# Interface mutations in a minibinder against a DUF2510 domain-containing protein

An exposed methionine, flanked by proline and alanine, marks the binding site on this DUF2510 domain-containing protein from leotiomyceta. Its partner here is a 63-residue minibinder with three helices.

Target sequence: MSTRTIYLIIYPGQRGHRAHFGIWVPYEEHGPEGTVIHVVGAPMAGFSLEFKRRYEPAETGRSINLVPIGSVLAQYVHDFRGERGRDTTPLGNLELVAAQVQPPRASANFLAPVNDVSTTNRRCQEWTMDYVRRLVALRYLNEAAVAIVQSRRDPPNVGIGLRPAAARPQQAQTTPQQGQQQAAAAAPVWVWDAEHSRYRRWDGEKWVWQE

Starting binder: GSGLTPEEITARAKEVVRAVKKEEKEMLAQQNDELADEVKNLKFSKAIKQRMFNQAKAALEAQ

Predicted structure:
Amino acid sequence: MSTRTIYLIIYPGQRGHRAHFGIWVPYEEHGPEGTVIHVVGAPMAGFSLEFKRRYEPAETGRSINLVPIGSVLAQYVHDFRGERGRDTTPLGNLELVAAQVQPPRASANFLAPVNDVSTTNRRCQEWTMDYVRRLVALRYLNEAAVAIVQSRRDPPNVGIGLRPAAARPQQAQTTPQQGQQQAAAAAPVWVWDAEHSRYRRWDGEKWVWQE
Amino acid sequence: GSGLTPEEITARAKEVVRAVKKEEKEMLAQQNDELADEVKNLKFSKAIKQRMFNQAKAALEAQ
Repeated sequence: MSTRTIYLIIYPGQRGHRAHFGIWVPYEEHGPEGTVIHVVGAPMAGFSLEFKRRYEPAETGRSINLVPIGSVLAQYVHDFRGERGRDTTPLGNLELVAAQVQPPRASANFLAPVNDVSTTNRRCQEWTMDYVRRLVALRYLNEAAVAIVQSRRDPPNVGIGLRPAAARPQQAQTTPQQGQQQAAAAAPVWVWDAEHSRYRRWDGEKWVWQE
Repeated sequence: GSGLTPEEITARAKEVVRAVKKEEKEMLAQQNDELADEVKNLKFSKAIKQRMFNQAKAALEAQ
């Protein structure tokens, strides 16, 4: 069976903005073209799912990072043959899954920090986490993909709030604990801990801190 | 607790809304090289603009 390595594509944030995330899926194991799966928009405008077709990371004039997150069976990937451009019609299994993950709606509070458990202030990084978790739950990807994407996320307060005070929005406290060794059906959930300014997760025995 | 009058709070909240709209456009512009017209034409509903104003006002009043 042939496989396809897929990548987190990162567009670094500028001037205190959060980085933009997407998933790049090459049409061949080594590129050069592929589909970017991402949500586009902004917190108060809301986000929409978009597929960028025949995207070549090496040909962009932008600073980007590609981070391999795992391999999927090639049969789950649609190798797009049409014209370069953008669309919203999912093709193949990976894109159909993306269409099932709700894009973030307009923020209820633009001053609130982001994280995985907030329903009121989510952005592209949080959607990308949900998408990768869904791919893991459906067994398209190994669980390690979640940790890889998590390691690249901005802290919840980056790019949040009023211009002079953007670095210091109020931290939302998540439900503390759940000393549960959650079933294999669910990918690990990273919870922001305000006291330590770090993400943490429960591994079944102890809290594990994001480095 | 900020010492601002209601008129000053209103004026500052409007400035915050203008700044937020500008940042929203900058975020969109940085996500895709091919979205220039969408950035220019980004619009916010009346409800969303009111939400931005109310939140800015509440934050200024709490200072």

All structures are modeled, and every statement about binding is a computed prediction rather than a measurement. Each round mutates the incumbent, the best design so far, and is judged against it.

## Round 1: Glu24Leu and Gln31Asn

Glu24Leu with Gln31Asn, both in helix 1, is predicted to weaken binding. Binder Glu24 hydrogen-bonds to the backbone of target Met44 and Ala45, whereas leucine finds no stable contact. Binder Gln31 reaches target His20, Val40 and the Gly41 backbone; the shorter asparagine bonds to target Arg62 instead, and the binder shifts. Either loss could be responsible, and the starting design remains the incumbent.

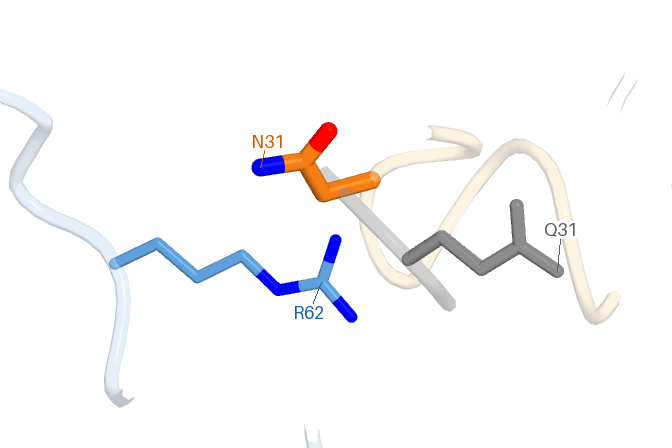
Gln31Asn near target Arg62, with the old side chain gray, the new one orange and target residues blue. Throughout, dashed lines are the polar contacts of just the one model drawn; some don't hold up in repeat predictions, and the text doesn't count them.

## Round 2: Glu38Ile and Ala56Gly

Glu38Ile in helix 2 and Ala56Gly in helix 3 are together predicted to be very harmful. Isoleucine cannot replace the salt bridge from binder Glu38 to target Arg86. Binder Ala56 has no stable contact, but glycine may loosen its helix. The variant cannot be placed reliably, so both explanations are inferences.

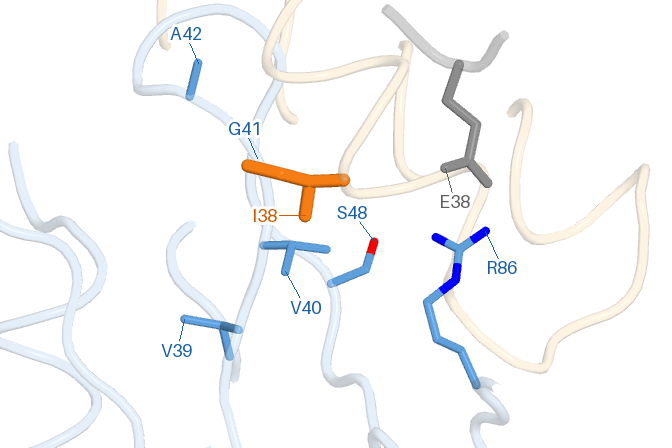
Glu38Ile, overlaid on the incumbent's pose near target Val40 and Arg86.

## Round 3: Glu34Gln and Leu35Trp

The loop mutations Glu34Gln and Leu35Trp are predicted to leave binding about the same. Glutamine gives up a salt bridge to target Arg86 and rests against Tyr55. Tryptophan keeps leucine's contact with target Arg86 and adds Lys52 and Gly85, perhaps offsetting the lost charge. Neither is carried forward.

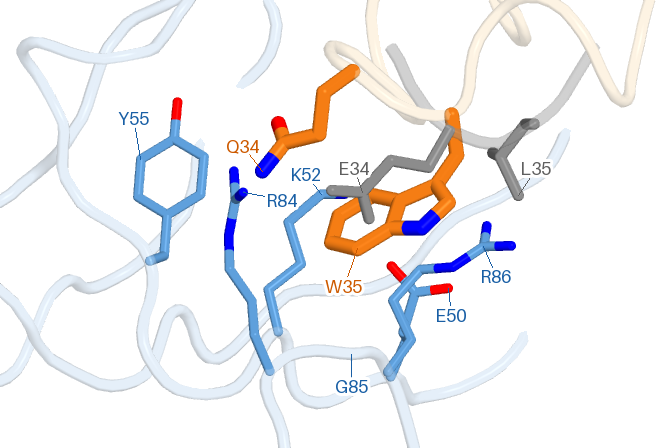
Glu34Gln and Leu35Trp with target Lys52, Tyr55, Gly85 and Arg86.

## Round 4: Ala19Glu and Glu23Asp

In helix 1, Ala19Glu plus Glu23Asp is predicted to strengthen binding. Binder Glu23 only grazes target His17, while the shorter aspartate sits against it and forms a salt bridge with target Arg163. The new Glu19 brushes the same arginine, where alanine has no stable contact. Better charge pairing is a plausible cause, though neither mutation is tested alone. This variant becomes the incumbent.

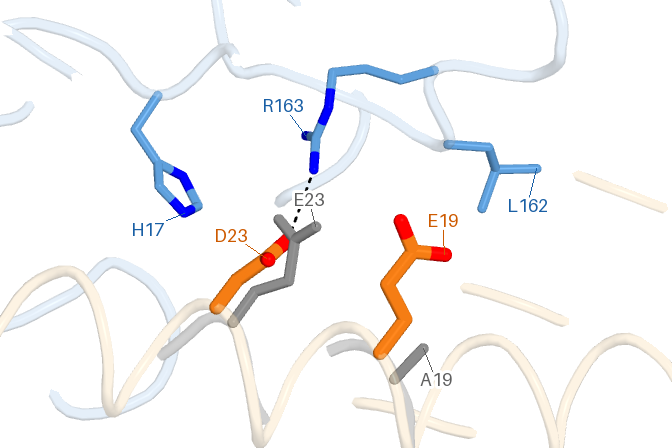
Ala19Glu and Glu23Asp with target His17, Leu162 and Arg163.

## Round 5: Asp23Asn and Glu26Gln

Replacing two helix 1 acids with amides, Asp23Asn and Glu26Gln, is predicted to be harmful. Asparagine loses the salt bridge to target Arg163 and most of the contact with His17. Glutamine still hydrogen-bonds to target His17 but loses a salt bridge to Arg15. Because the shapes hardly change, the result suggests that this basic patch prefers negative charge.

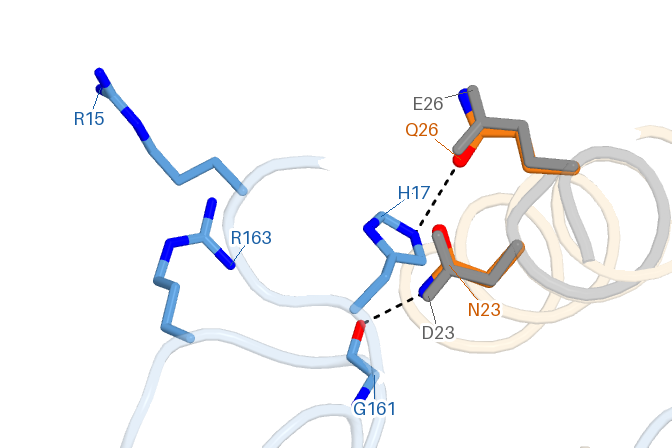
Asp23Asn and Glu26Gln with target Arg15, His17 and Arg163.

## Round 6: Asp23Tyr and Ala29Trp

Binding is predicted to weaken with Asp23Tyr and Ala29Trp in helix 1. Tyrosine keeps contact with target His17 and hydrogen-bonds to Arg123 and the Gly159 backbone. Tryptophan lies against target Arg62, which alanine only skims. However, the salt bridges to target Arg163 and Arg15 both disappear, and the added contacts apparently fail to compensate.

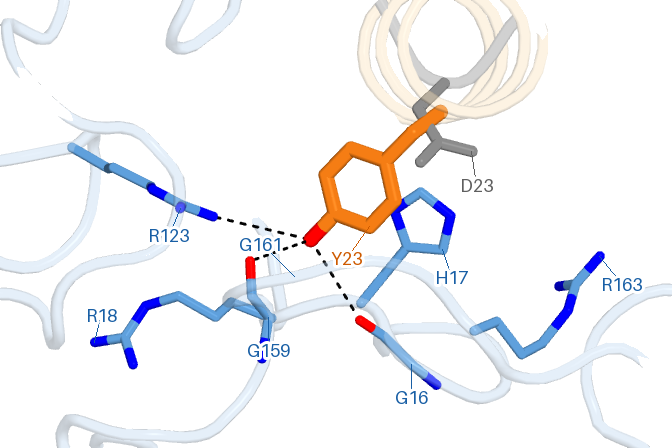
Asp23Tyr among target His17, Arg123, Gly159 and Arg163.

## Round 7: Val20Phe and Asn32Met

Val20Phe with Asn32Met is predicted to weaken binding greatly. In the incumbent, helix 1 residue Val20 meets target Phe110, and loop residue Asn32 hydrogen-bonds to target Glu50. Phenylalanine may crowd the first site and methionine cannot donate that bond, but no dependable model of the complex emerges to confirm either idea.

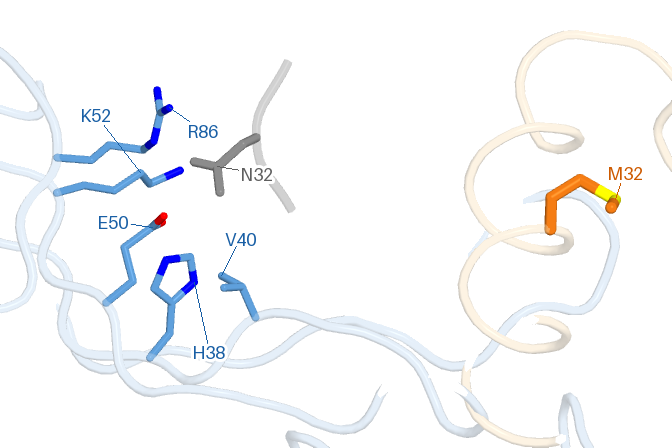
Asn32Met, overlaid on the incumbent's pose near target Glu50, Lys52 and Arg86.

## Round 8: Glu26Lys and Leu35Ser

Glu26Lys in helix 1 and Leu35Ser in the following loop are predicted to be harmless, without improving on the incumbent. Lysine forfeits the bonds to target Arg15 and His17, and serine loses leucine's contact with target Arg86. New interactions, including a salt bridge from binder Asp33 to target Lys52, may compensate. This tolerance suggests that binder Asp23 is the more important acid in round 5.

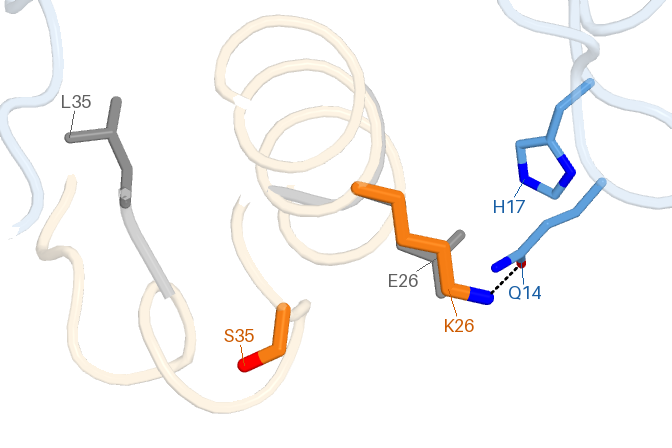
Glu26Lys and Leu35Ser, shown with target Gln14 and His17.

## Round 9: Ala56Tyr

Ala56Tyr in helix 3 is predicted to be neutral. Alanine scarcely reaches target Phe110, while tyrosine contacts both Phe110 and Leu162. Elsewhere, binder Val16 leaves target Leu162 and binder Asp23 loses its salt bridge. Gains and losses appear to cancel, and the incumbent stays.

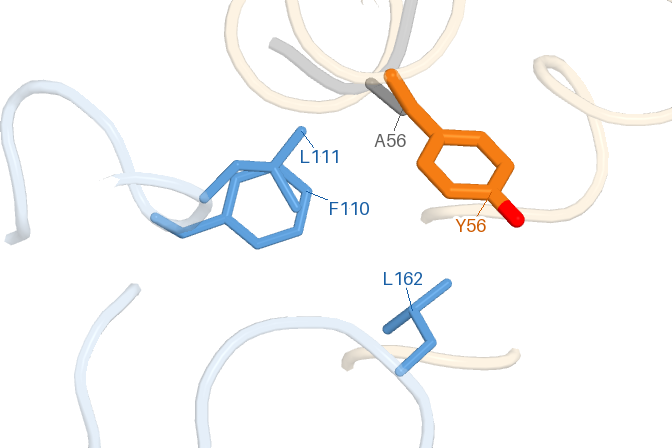
Ala56Tyr beside target Phe110, Leu111 and Leu162.

## Round 10: Asn32Tyr

On its own, Asn32Tyr is predicted to be severely harmful. It removes the loop asparagine that hydrogen-bonds to target Glu50, and the binder's placement becomes uncertain. Together with round 7, this suggests that the charged target surface here suits a compact polar side chain better than a bulky one.

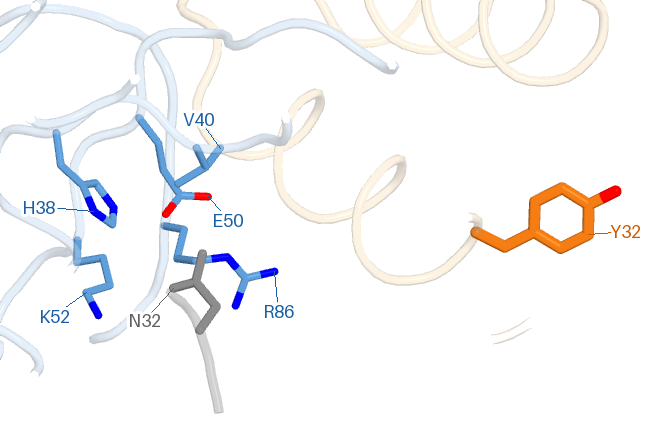
Asn32Tyr, overlaid on the incumbent's pose near target His38, Glu50 and Lys52.

## Round 11: Glu24Phe and Glu34Thr

Little change in binding is predicted for Glu24Phe with Glu34Thr. Phenylalanine trades glutamate's hydrogen bonds to the target backbone for nonpolar contact with Pro43, Met44 and Phe110. Threonine drops only marginal contacts with target Lys52 and Arg86. The binder shifts and loses its salt bridges to target Arg15 and Arg163, possibly offsetting the ring's packing. Neither mutation is kept.

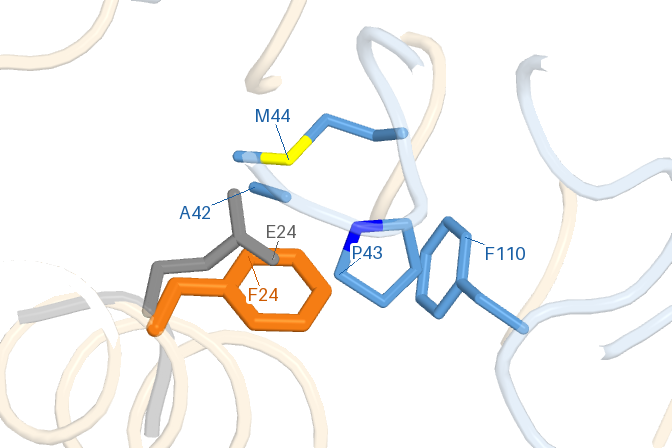
Glu24Phe with target Ala42, Pro43, Met44 and Phe110.

## Round 12: Glu24Ala

Glu24Ala in helix 1 is predicted to strengthen binding. Alanine simply rests on target Met44, giving up the hydrogen bonds to the Met44 and Ala45 backbone. Burying a carboxylate against this nonpolar patch may cost more than those bonds return. Binder Gln31 also gains packing against target Gly41, and binder Asn32 bonds to target Arg86. The mutation joins the incumbent.

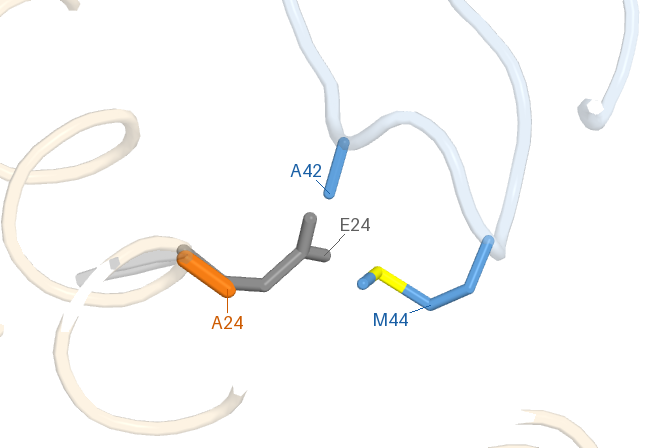
Glu24Ala beside target Ala42 and Met44.

## Round 13: Gln30Glu and Gln55Leu

Gln30Glu in helix 1 with Gln55Leu in helix 3 is predicted to be harmful. Both glutamines hydrogen-bond to the target backbone, the first at Tyr11, Pro12 and Arg18, the second at Ser107, Ala108 and Phe110. In a shifted pose, glutamate turns to target Gln14 and His17, while leucine retains only packing against target Asn109 and Phe110. Neither new side chain can donate a hydrogen bond, which may explain the decline.

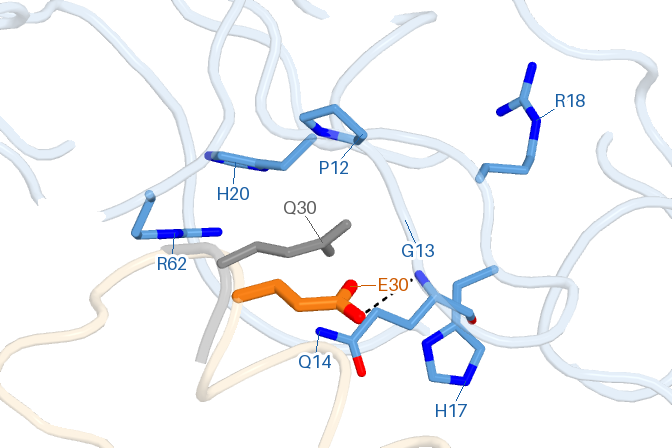
Gln30Glu among target Pro12, Gln14, His17 and Arg62.

## Round 14: Gln30Met and Arg51Tyr

Gln30Met with Arg51Tyr is predicted to be harmless but no better than the incumbent. Methionine replaces glutamine's hydrogen bonds with packing against target Tyr11, Gly13, Ala19 and His20. In helix 3, tyrosine keeps arginine's bond to the target Ser107 backbone, loses the one to Met44, and lies against Met44 and Phe110. With the binder repositioned, nonpolar contact seems able to substitute for polar bonds.

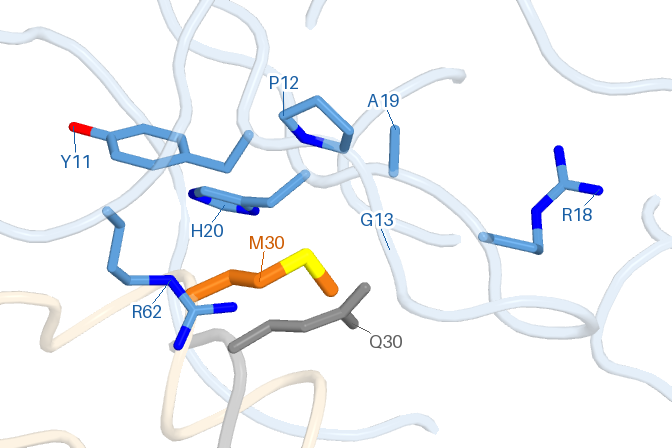
Gln30Met among target Tyr11, Gly13, Ala19 and His20.

## Round 15: Gln31Asp and Gln55Val

Gln31Asp plus Gln55Val is predicted to weaken binding sharply. Binder Gln31 bonds to the target backbone at Gly41, and binder Gln55 to the target loop around Ala108. Both replacements are shorter and lack the amide, so two anchors probably fail at once. The modeled complex is too uncertain to show this directly.

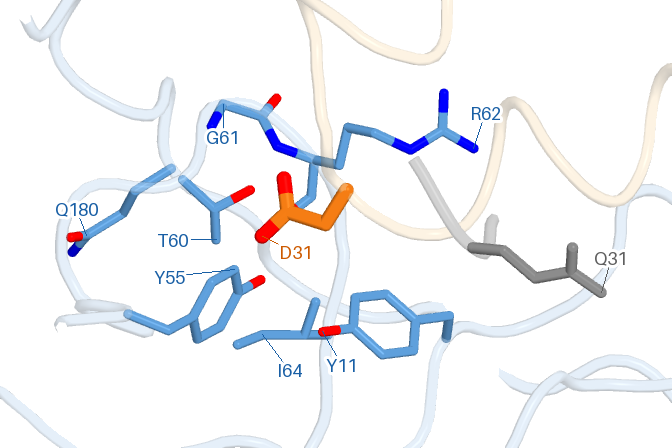
Gln31Asp, overlaid on the incumbent's pose, with target Tyr11, Tyr55 and Arg62.

## Round 16: Val20Ile and Asp33Pro

Val20Ile with Asp33Pro is predicted to be helpful. Isoleucine keeps valine's contact with target Phe110 and offers slightly more nonpolar surface. Proline abandons aspartate's salt bridge to target Lys52 and hydrogen bonds to Tyr55 and Thr60, so the direct contacts do not explain the gain. Proline may instead shape the loop: the pose shifts, and binder Asn32 now bonds to target Glu50 and Lys52. Both mutations enter the incumbent.

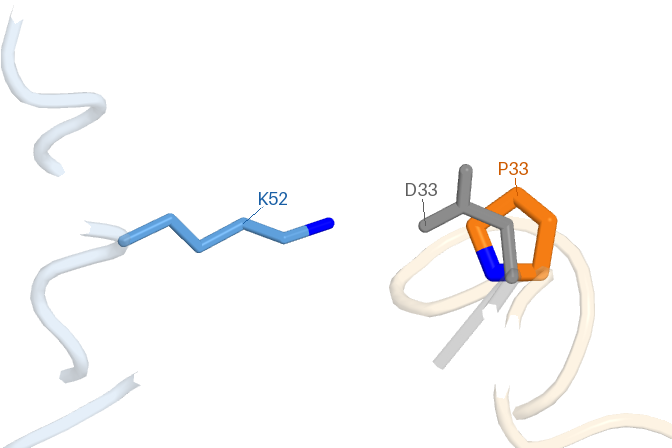
Asp33Pro near target Lys52.

## Round 17: Lys25Leu

Lys25Leu in helix 1 is predicted to make little difference. Although the pose moves, neither side chain has a lasting contact with the target, which probably accounts for the result. The incumbent keeps its lysine.

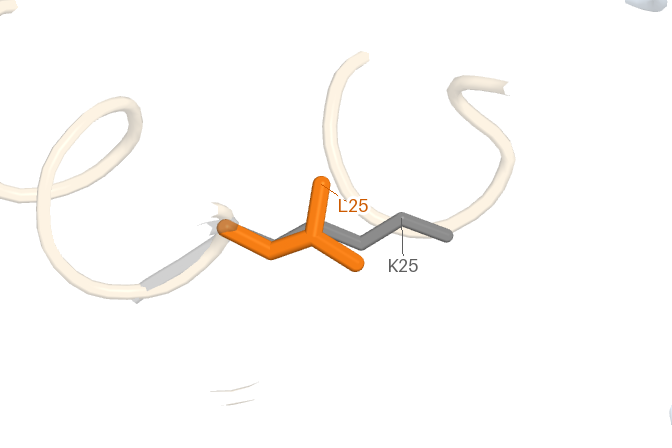
Lys25Leu, with no target residue close enough to draw.

## Round 18: Ile48His and Arg51Tyr

The helix 3 pair Ile48His and Arg51Tyr is predicted to weaken binding. Histidine preserves isoleucine's contact with target Ala45 and bonds to the Met44 backbone. Tyrosine exchanges arginine's hold on target Met44 for Ser107 and Phe110. As the binder moves, its Gln55 loses contact with target Asn109 and Leu111. Tyrosine is tolerated in round 14, which casts suspicion on histidine, but the backgrounds differ.

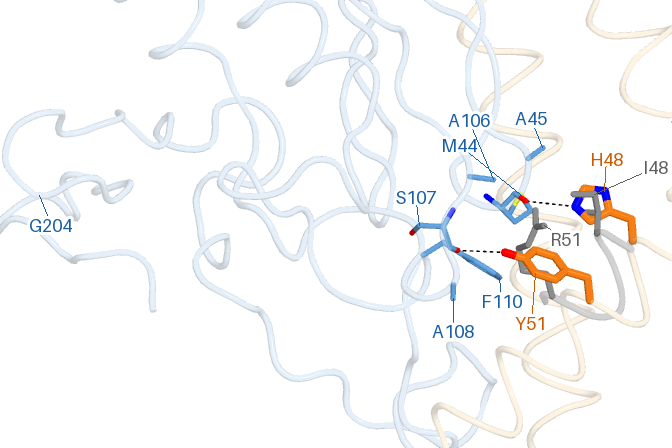
Ile48His and Arg51Tyr with target Met44, Ala45, Ser107 and Phe110.

## The final design

The best design is the round 16 variant, carrying Ala19Glu, Val20Ile, Glu23Asp, Glu24Ala and Asp33Pro. It is predicted to bind far better than the starting design.

Final binder: GSGLTPEEITARAKEVVREIKKDAKEMLAQQNPELADEVKNLKFSKAIKQRMFNQAKAALEAQ

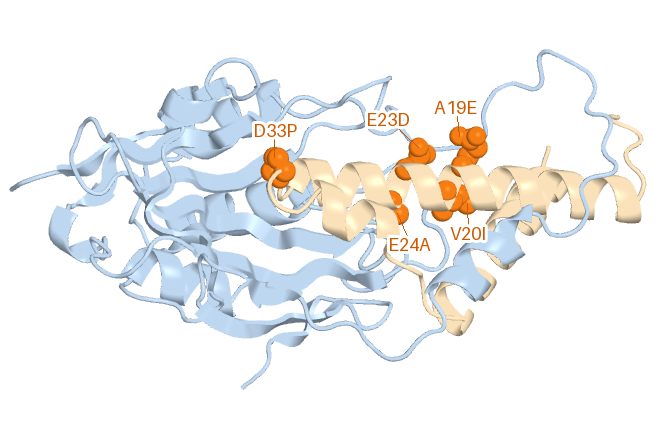
The final complex, with the target pale blue, the binder pale orange and side chains that differ from the start as orange spheres.

## What this target wants from a binder

The predictions favor nonpolar cover for the target's Met44 patch, supplied by binder Ala24, Met27, Ile48 and Met52, with Arg51 bonding to the backbone there. Alanine is preferred over glutamate at binder position 24. Target Phe110 suits a branched aliphatic residue at binder position 20, while binder Val16, Ala59 and Leu60 cover target Leu162.

Around these patches, the favored binder has aspartate at position 23, facing target His17 and Arg163, and a compact asparagine at 32, facing target Glu50 and Lys52 and possibly supported by proline at 33. Binder glutamines at 30, 31 and 55 reach the target backbone, although methionine can serve at 30. Binder positions 25, 26, 34 and 35 tolerate the remaining kinds of change tried, including loss of charge or side-chain contact.

The predictions argue most clearly against bulk at binder position 32. Paired mutations also caution against removing the binder's acids at 23 and 38, shortening its glutamines at 31 and 55, or introducing phenylalanine at 20, histidine at 48 or glycine at 56. Extra contacts alone do not ensure stronger predicted binding.